Engineer: The target is the insertion element IS150 protein InsJ-like helix-turn-helix domain-containing protein from the Bacillus cereus group.

Target sequence: MAKLRVTTEYGITVHDLLQEGRKTKNSFFKQRLMSIRLVMDGHSATSAAQIIGICRQSVSTYVQMFNSDGIESLL

Starting minibinder sequence: NKLREAVSLIDELIGRSSDEYVKEYGRRAKEVYIEVYKYANPEDKRELDQVLQMLRNMRNFPLSESQAEFKMGLVLSKLEELRERIRRRQ

Co-folded model of the target and the binder:
């Protein structure tokens, strides 16, 4: 079973994702951005899910969406 | 009571943090929690209980400053969403 990773960053850093999270008032977008941030920082899907307060499958889905289609897919 | 507990938890979390975002988000969250609590219907109260549990978890589980900022920002966002729902109803 392959480990969940951010495989394509699109020139986007952890700091950029932090700043986007600060800008939005949308709680779901904050959670999705944080999923990417934590996995970029080396957290497992399980650890990230625990920190955020969402299910592990959701973290996996958001990371896969980001890898496939970039930050705009998380809106 | 739950309002007093929520305010106390937010004040404690603000006081523990050196992060200006945690402090600002916490200050605003406290103001919004008080307003929402005043006008909450039973459905709103269930959502406020979820926010209270988030605050308890933040107090009880070790979080980095960055994670604490995220969680307090999320608390504020959820409270503001609930306030908007209440205001539309009135």

Analyst: Every structure and outcome here comes from a structure prediction model, and none rests on a binding measurement.

Engineer: What does Phe70→Met, in the binder's fourth helix, do?

Analyst: It ranks worse than the starting design, our reference. Phe70 rests against the target's Lys30, Gln31, Met34 and Ile52, while the methionine design cannot be placed on the target reliably. In this sequence, a flexible chain may hold that patch less well than a rigid ring.

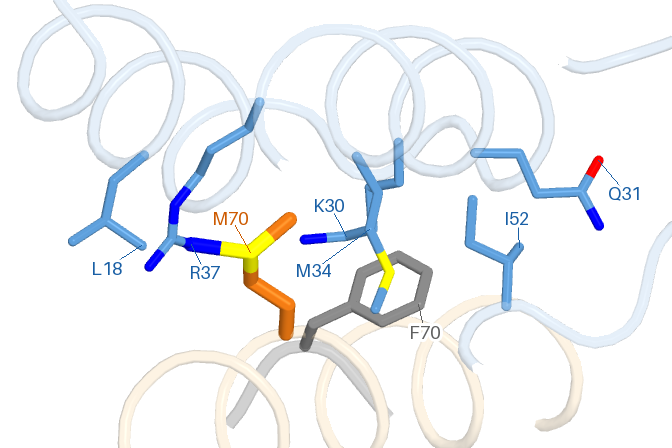
Phe70→Met, with the old side chain in gray, the new one in orange, and target residues including Lys30, Gln31, Met34 and Ile52 in blue. Here and below, any dashes link polar atoms that lie close in one sampled model; a bond that most other predictions lack is treated as absent in the text.

Engineer: And keeping the ring, with Phe70→Tyr?

Analyst: Predicted affinity falls sharply. Tyrosine adds only a hydroxyl, but burying that group near the target's Met34 and Ile52 could be costly without a hydrogen-bond partner. The modelled complex is too uncertain to confirm this.

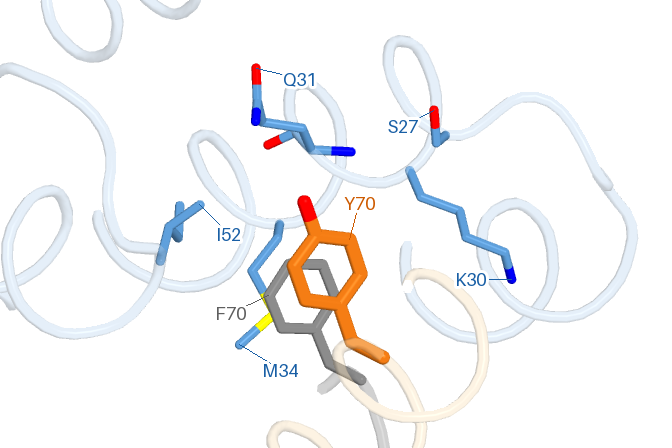
Phe70→Tyr beside the target's Ser27, Lys30, Gln31, Met34 and Ile52.

Engineer: How does Tyr21→Asp fare, in the binder's second helix?

Analyst: It ranks far worse. Tyr21 lies against the target's Arg22, and with aspartate no dependable binding arrangement emerges. An acid might seem a natural partner for arginine, but aspartate is probably too short to replace the broad surface of the ring.

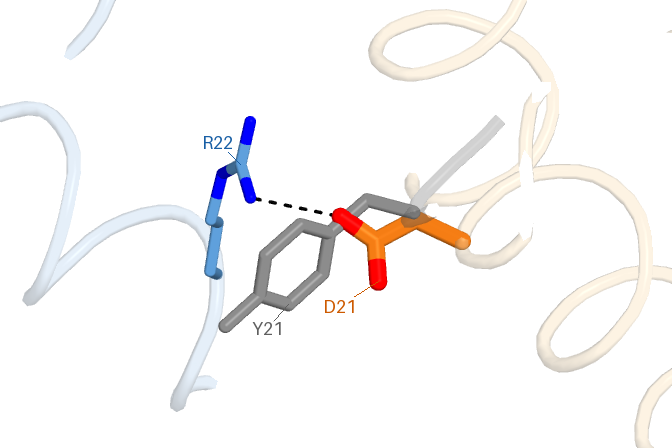
Tyr21→Asp with the target's Arg22.

Engineer: What about Gly73→Asp in the fourth helix?

Analyst: That change is predicted to be harmful. The binder's Gly73 only grazes the target's Lys30, and the aspartate's contacts cannot be read with confidence. There may be little room for a charged side chain here, even with a lysine nearby.

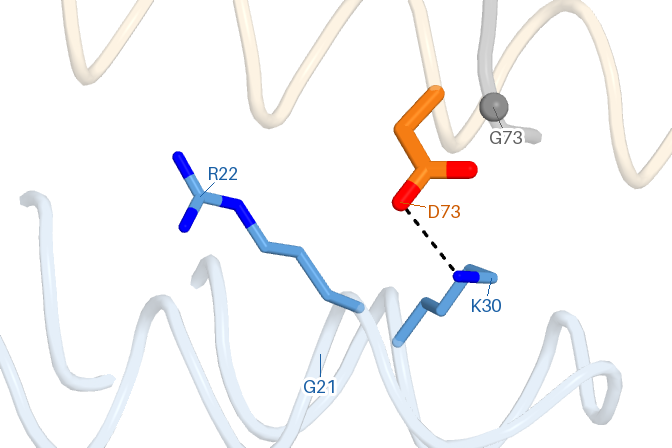
Gly73→Asp near the target's Gly21, Arg22 and Lys30.

Engineer: One turn along that helix, what happens with Ser77→Ala?

Analyst: Predicted affinity rises sharply, and this design becomes the reference. Serine hydrogen-bonds to the backbone of the target's Lys25 and sits against its Ser27 and Lys30. Alanine gives up the bond and keeps the packing. It favors a helix more than serine does and has no hydroxyl to pull out of water, which plausibly outweighs the lost bond.

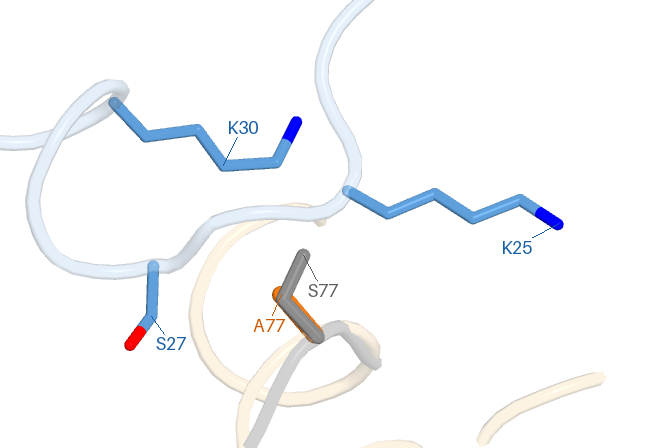
Ser77→Ala with the target's Lys25, Ser27 and Lys30.

Engineer: With Ala77 carried forward, what does Tyr25→Glu do in the binder's second helix?

Analyst: It is predicted to diminish binding greatly. Tyr25 makes only glancing contact with the target's Arg22, and the glutamate design has no trustworthy placement. So small a contact does not explain the loss, though the ring might support the binder's own fold.

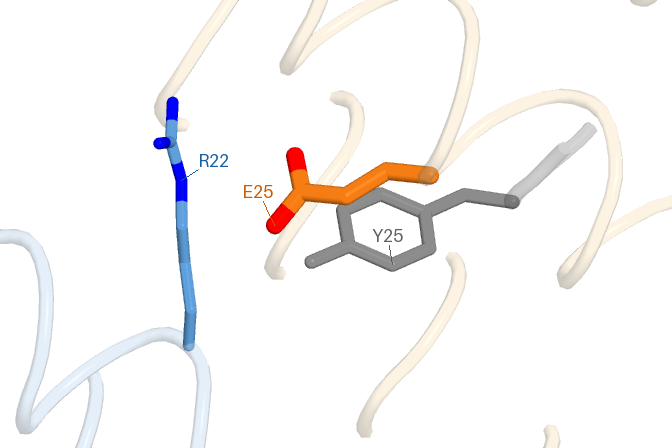
Tyr25→Glu and the target's Arg22.

Engineer: How does Phe70→Met behave alongside Ala77?

Analyst: It ranks far worse than the reference. Methionine keeps the target's Met34 and reaches Arg37, but lets go of Lys30, Gln31 and Ile52. The binder's Gln67 moves from the target's Ile51 to Leu38, while its Glu69 and Lys71 gain packing against the target's Arg22 and Ile52, respectively. These adjustments apparently do not make up for the ring in this setting.

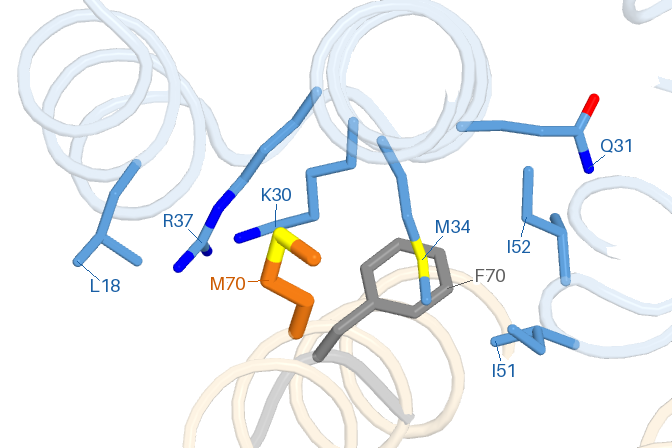
Phe70→Met among the target's Lys30, Gln31, Met34, Arg37 and Ile52.

Engineer: What comes of Gln67→Phe, also in the fourth helix?

Analyst: Predicted affinity falls. Glutamine touches the target's Ile51, and phenylalanine keeps that contact while adding Leu38. The contacts alone do not explain the result, but the site may suit a slimmer, polar side chain.

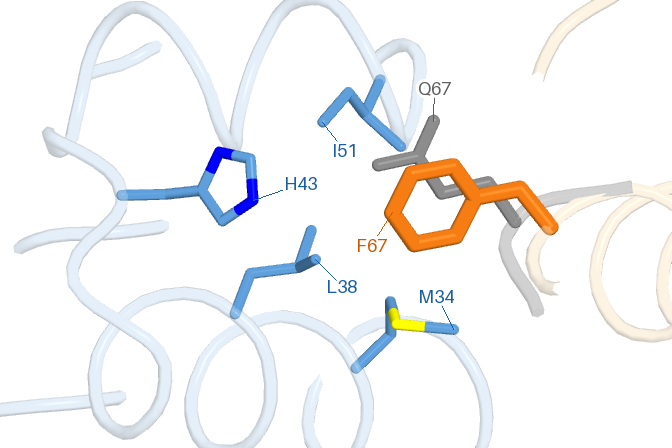
Gln67→Phe with the target's Met34, Leu38, His43 and Ile51.

Engineer: And the binder's Phe70→Trp?

Analyst: That is predicted to be very harmful. Where phenylalanine fits against the target's Lys30, Gln31, Met34 and Ile52, tryptophan leaves the binder's position in doubt. Together with the tyrosine result, this suggests the site does not readily accept a side chain larger than phenylalanine.

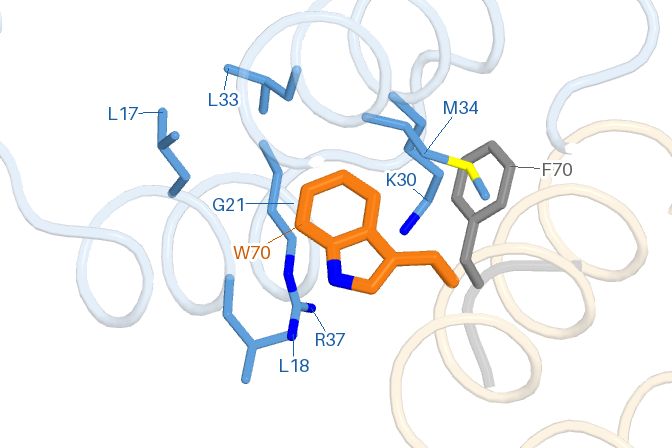
Phe70→Trp amid the target's Leu17, Leu18, Lys30, Leu33, Met34 and Arg37.

Engineer: Next door in the binder, what does Lys71→Met do?

Analyst: It is predicted to boost binding greatly, and it joins Ala77 in the reference. Lysine hydrogen-bonds to the backbone of the target's Ile51 and Ile52, whereas methionine nestles against both residues and Met34. An uncharged, greasy side chain likely suits this hydrophobic patch better.

The surrounding interface shifts too. The binder's Asn57 gains a hydrogen bond to the backbone of the target's Gln50, and its Phe61 and Leu63 meet the target's Ile51. The binder's Gln67 leaves Ile51, and its Phe70 leaves the target's Gln31 and Ile52.

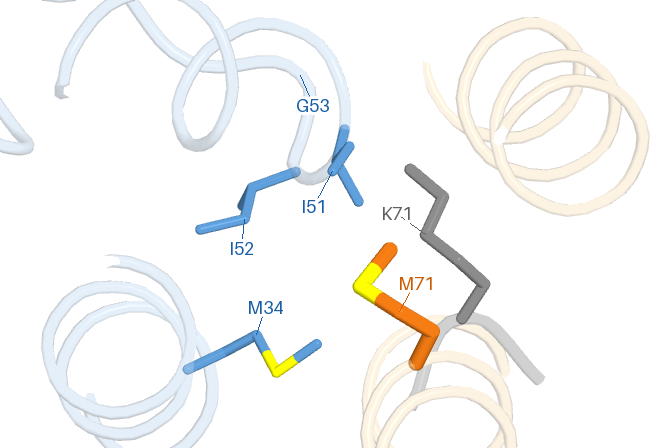
Lys71→Met beside the target's Met34, Ile51, Ile52 and Gly53.

Engineer: From that reference, how does the binder's Gln67→Asp rank?

Analyst: It ranks worse. Gln67 now lies against the target's Met34 and Leu38 and hydrogen-bonds to its Asp41. Aspartate keeps the packing and forms a salt bridge with the target's Arg37, but brings a negative charge close to Asp41. The binder's Ser64 also loses its hydrogen bond to Arg37. The repulsion and the lost bond probably cost more than the bridge returns.

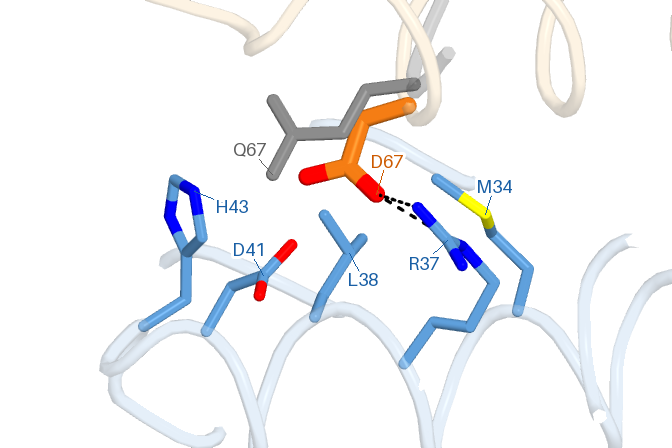
Gln67→Asp with the target's Met34, Arg37, Leu38 and Asp41.

Engineer: What about Gln50→Glu, at the binder's own position 50 in its third helix?

Analyst: It is predicted to be harmless, ranking about level with the reference, and is not carried forward. Neither side chain keeps a steady contact with the target, so the added charge presumably has little to act on.

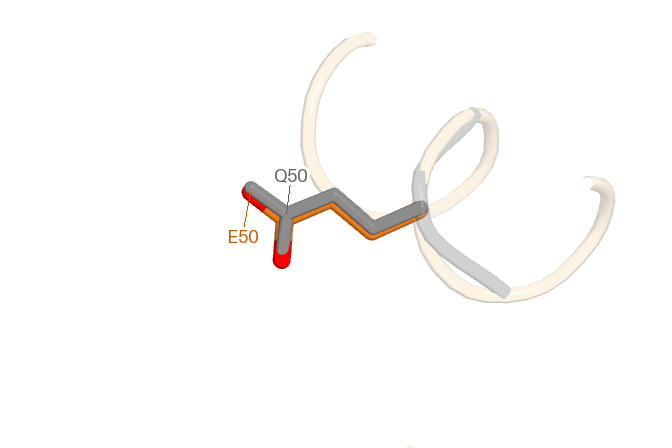
The binder's Gln50→Glu, with no target residue close enough to be drawn.

Engineer: Back in the fourth helix, what is the effect of Ser66→Tyr?

Analyst: Predicted affinity falls steeply. Serine hydrogen-bonds to the target's Arg37, and tyrosine trades that for contact with Leu18. The binder's Ser64 loses its bond to Arg37 as well, although its Asn57 gains packing against the target's Gln50. The bulky ring seems to disrupt a polar arrangement that small hydroxyl side chains serve well.

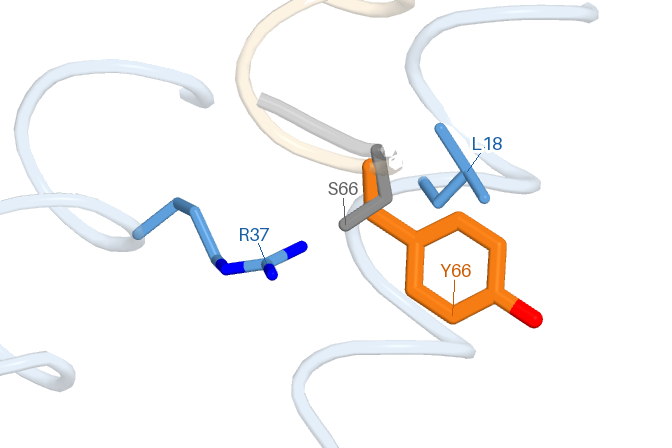
Ser66→Tyr with the target's Leu18 and Arg37.

Engineer: How does the binder's Tyr21→Asp fare with Ala77 and Met71 present?

Analyst: It is predicted to diminish binding. The tyrosine's contact with the target's Arg22 disappears, aspartate finds no lasting partner, and the bond from the binder's Ser64 to the target's Arg37 is lost. A loss in both backgrounds supports the idea that Arg22 is better met here by a ring than by a short acid.

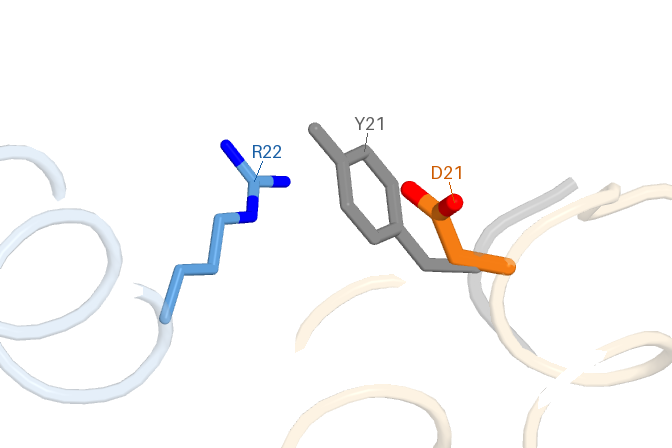
Tyr21→Asp shown with the target's Arg22.

Engineer: What does Met54→Ile do in the binder's third helix?

Analyst: Predicted affinity is about unchanged, so the reference keeps Met54. Methionine just brushes the target's Ile52, and isoleucine sits more fully against it. Swapping one hydrophobic residue for another appears to matter little here.

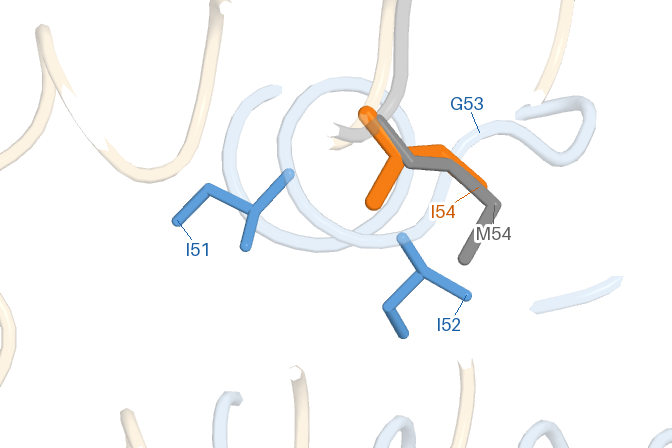
Met54→Ile near the target's Ile51, Ile52 and Gly53.

Engineer: And Asn57→Arg, in the same helix?

Analyst: It ranks about the same, and Asn57 stays. Asparagine hydrogen-bonds to the backbone of the target's Gln50. Arginine extends that bonding to the backbone of Ile51 and Ile52 and leans on Ile51. The cost of ordering a long, charged side chain and stripping away its water may cancel the gain.

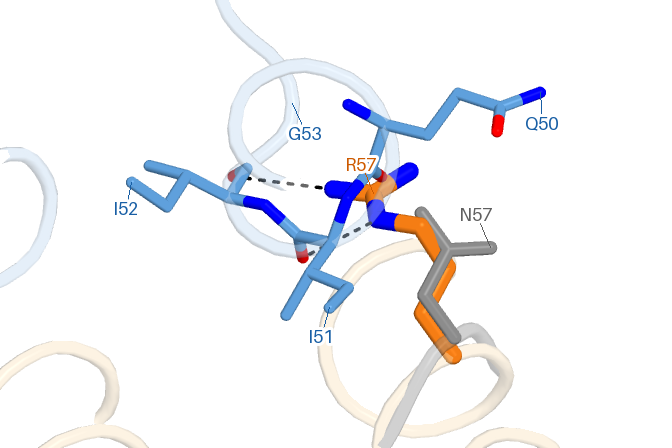
Asn57→Arg beside the target's Gln50, Ile51, Ile52 and Gly53.

Engineer: What does the binder's Phe70→Met do next to Met71?

Analyst: Here it ranks better and becomes the reference. With Met71 present, Phe70 occupies a different site, among the target's Leu17, Leu18, Gly21, Lys30, Leu33 and Met34. Methionine keeps the leucines and Met34, drops Gly21 and Lys30, and adds Arg37. The binder's Asn57 gains packing and a backbone hydrogen bond with the target's Ile51, and its Ser66 meets the target's Leu18.

This same change ranks far worse in the design that differs only by having Lys71, so its value depends on its neighbor. Met71 plausibly settles position 70 into a leucine-rich pocket where a flexible chain fits better than a ring.

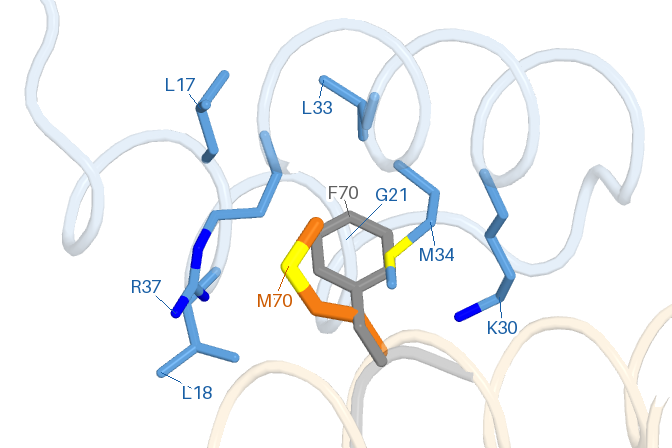
Phe70→Met among the target's Leu17, Leu18, Leu33, Met34 and Arg37.

Engineer: Which design is best overall?

Analyst: The one carrying Phe70→Met + Lys71→Met + Ser77→Ala. It ranks far better than the start, and its interface is predicted with confidence.

Its sequence is: NKLREAVSLIDELIGRSSDEYVKEYGRRAKEVYIEVYKYANPEDKRELDQVLQMLRNMRNFPLSESQAEMMMGLVLAKLEELRERIRRRQ

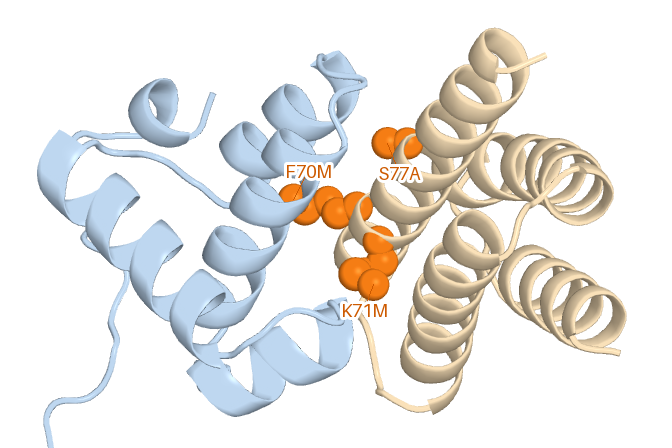
The whole final complex, with the target in pale blue, the binder in pale orange and the side chains that differ from the start as orange spheres.

Engineer: What does this target want from a binder?

Analyst: The predictions favor a hydrophobic face on the binder's fourth helix. Met71 covers the target's Met34, Ile51 and Ile52, while Met70 fits against its Leu17, Leu18, Leu33, Met34 and Arg37. Methionine is preferred at 70 only alongside Met71, and with Lys71 phenylalanine ranks higher. Further along, the binder's Leu74 and a small, helix-favoring Ala77 lie against the target's Ser27 and Lys30.

Around that core, the favored design places polar groups precisely. The binder's Ser64 and Ser66 hydrogen-bond to the target's Arg37, its neutral Gln67 to Asp41, and its Glu81 to Ser27. The binder's Tyr21 and Glu69 meet the target's Arg22 with a ring and a salt bridge, and its Asn57 and Phe61 hold the target's Gln50 and Ile51. Binder positions 61, 64, 69, 74 and 81 are never varied, so their roles rest on modelled contacts alone.

The predictions argue against tyrosine or tryptophan at binder position 70, tyrosine at 66, phenylalanine at 67, aspartate at 21, 67 or 73, and glutamate at 25. They tolerate the changes at 50, 54 and 57, but added contacts alone do not ensure a better rank. They favor side chains whose size and polarity suit the site, judged together with their neighbors.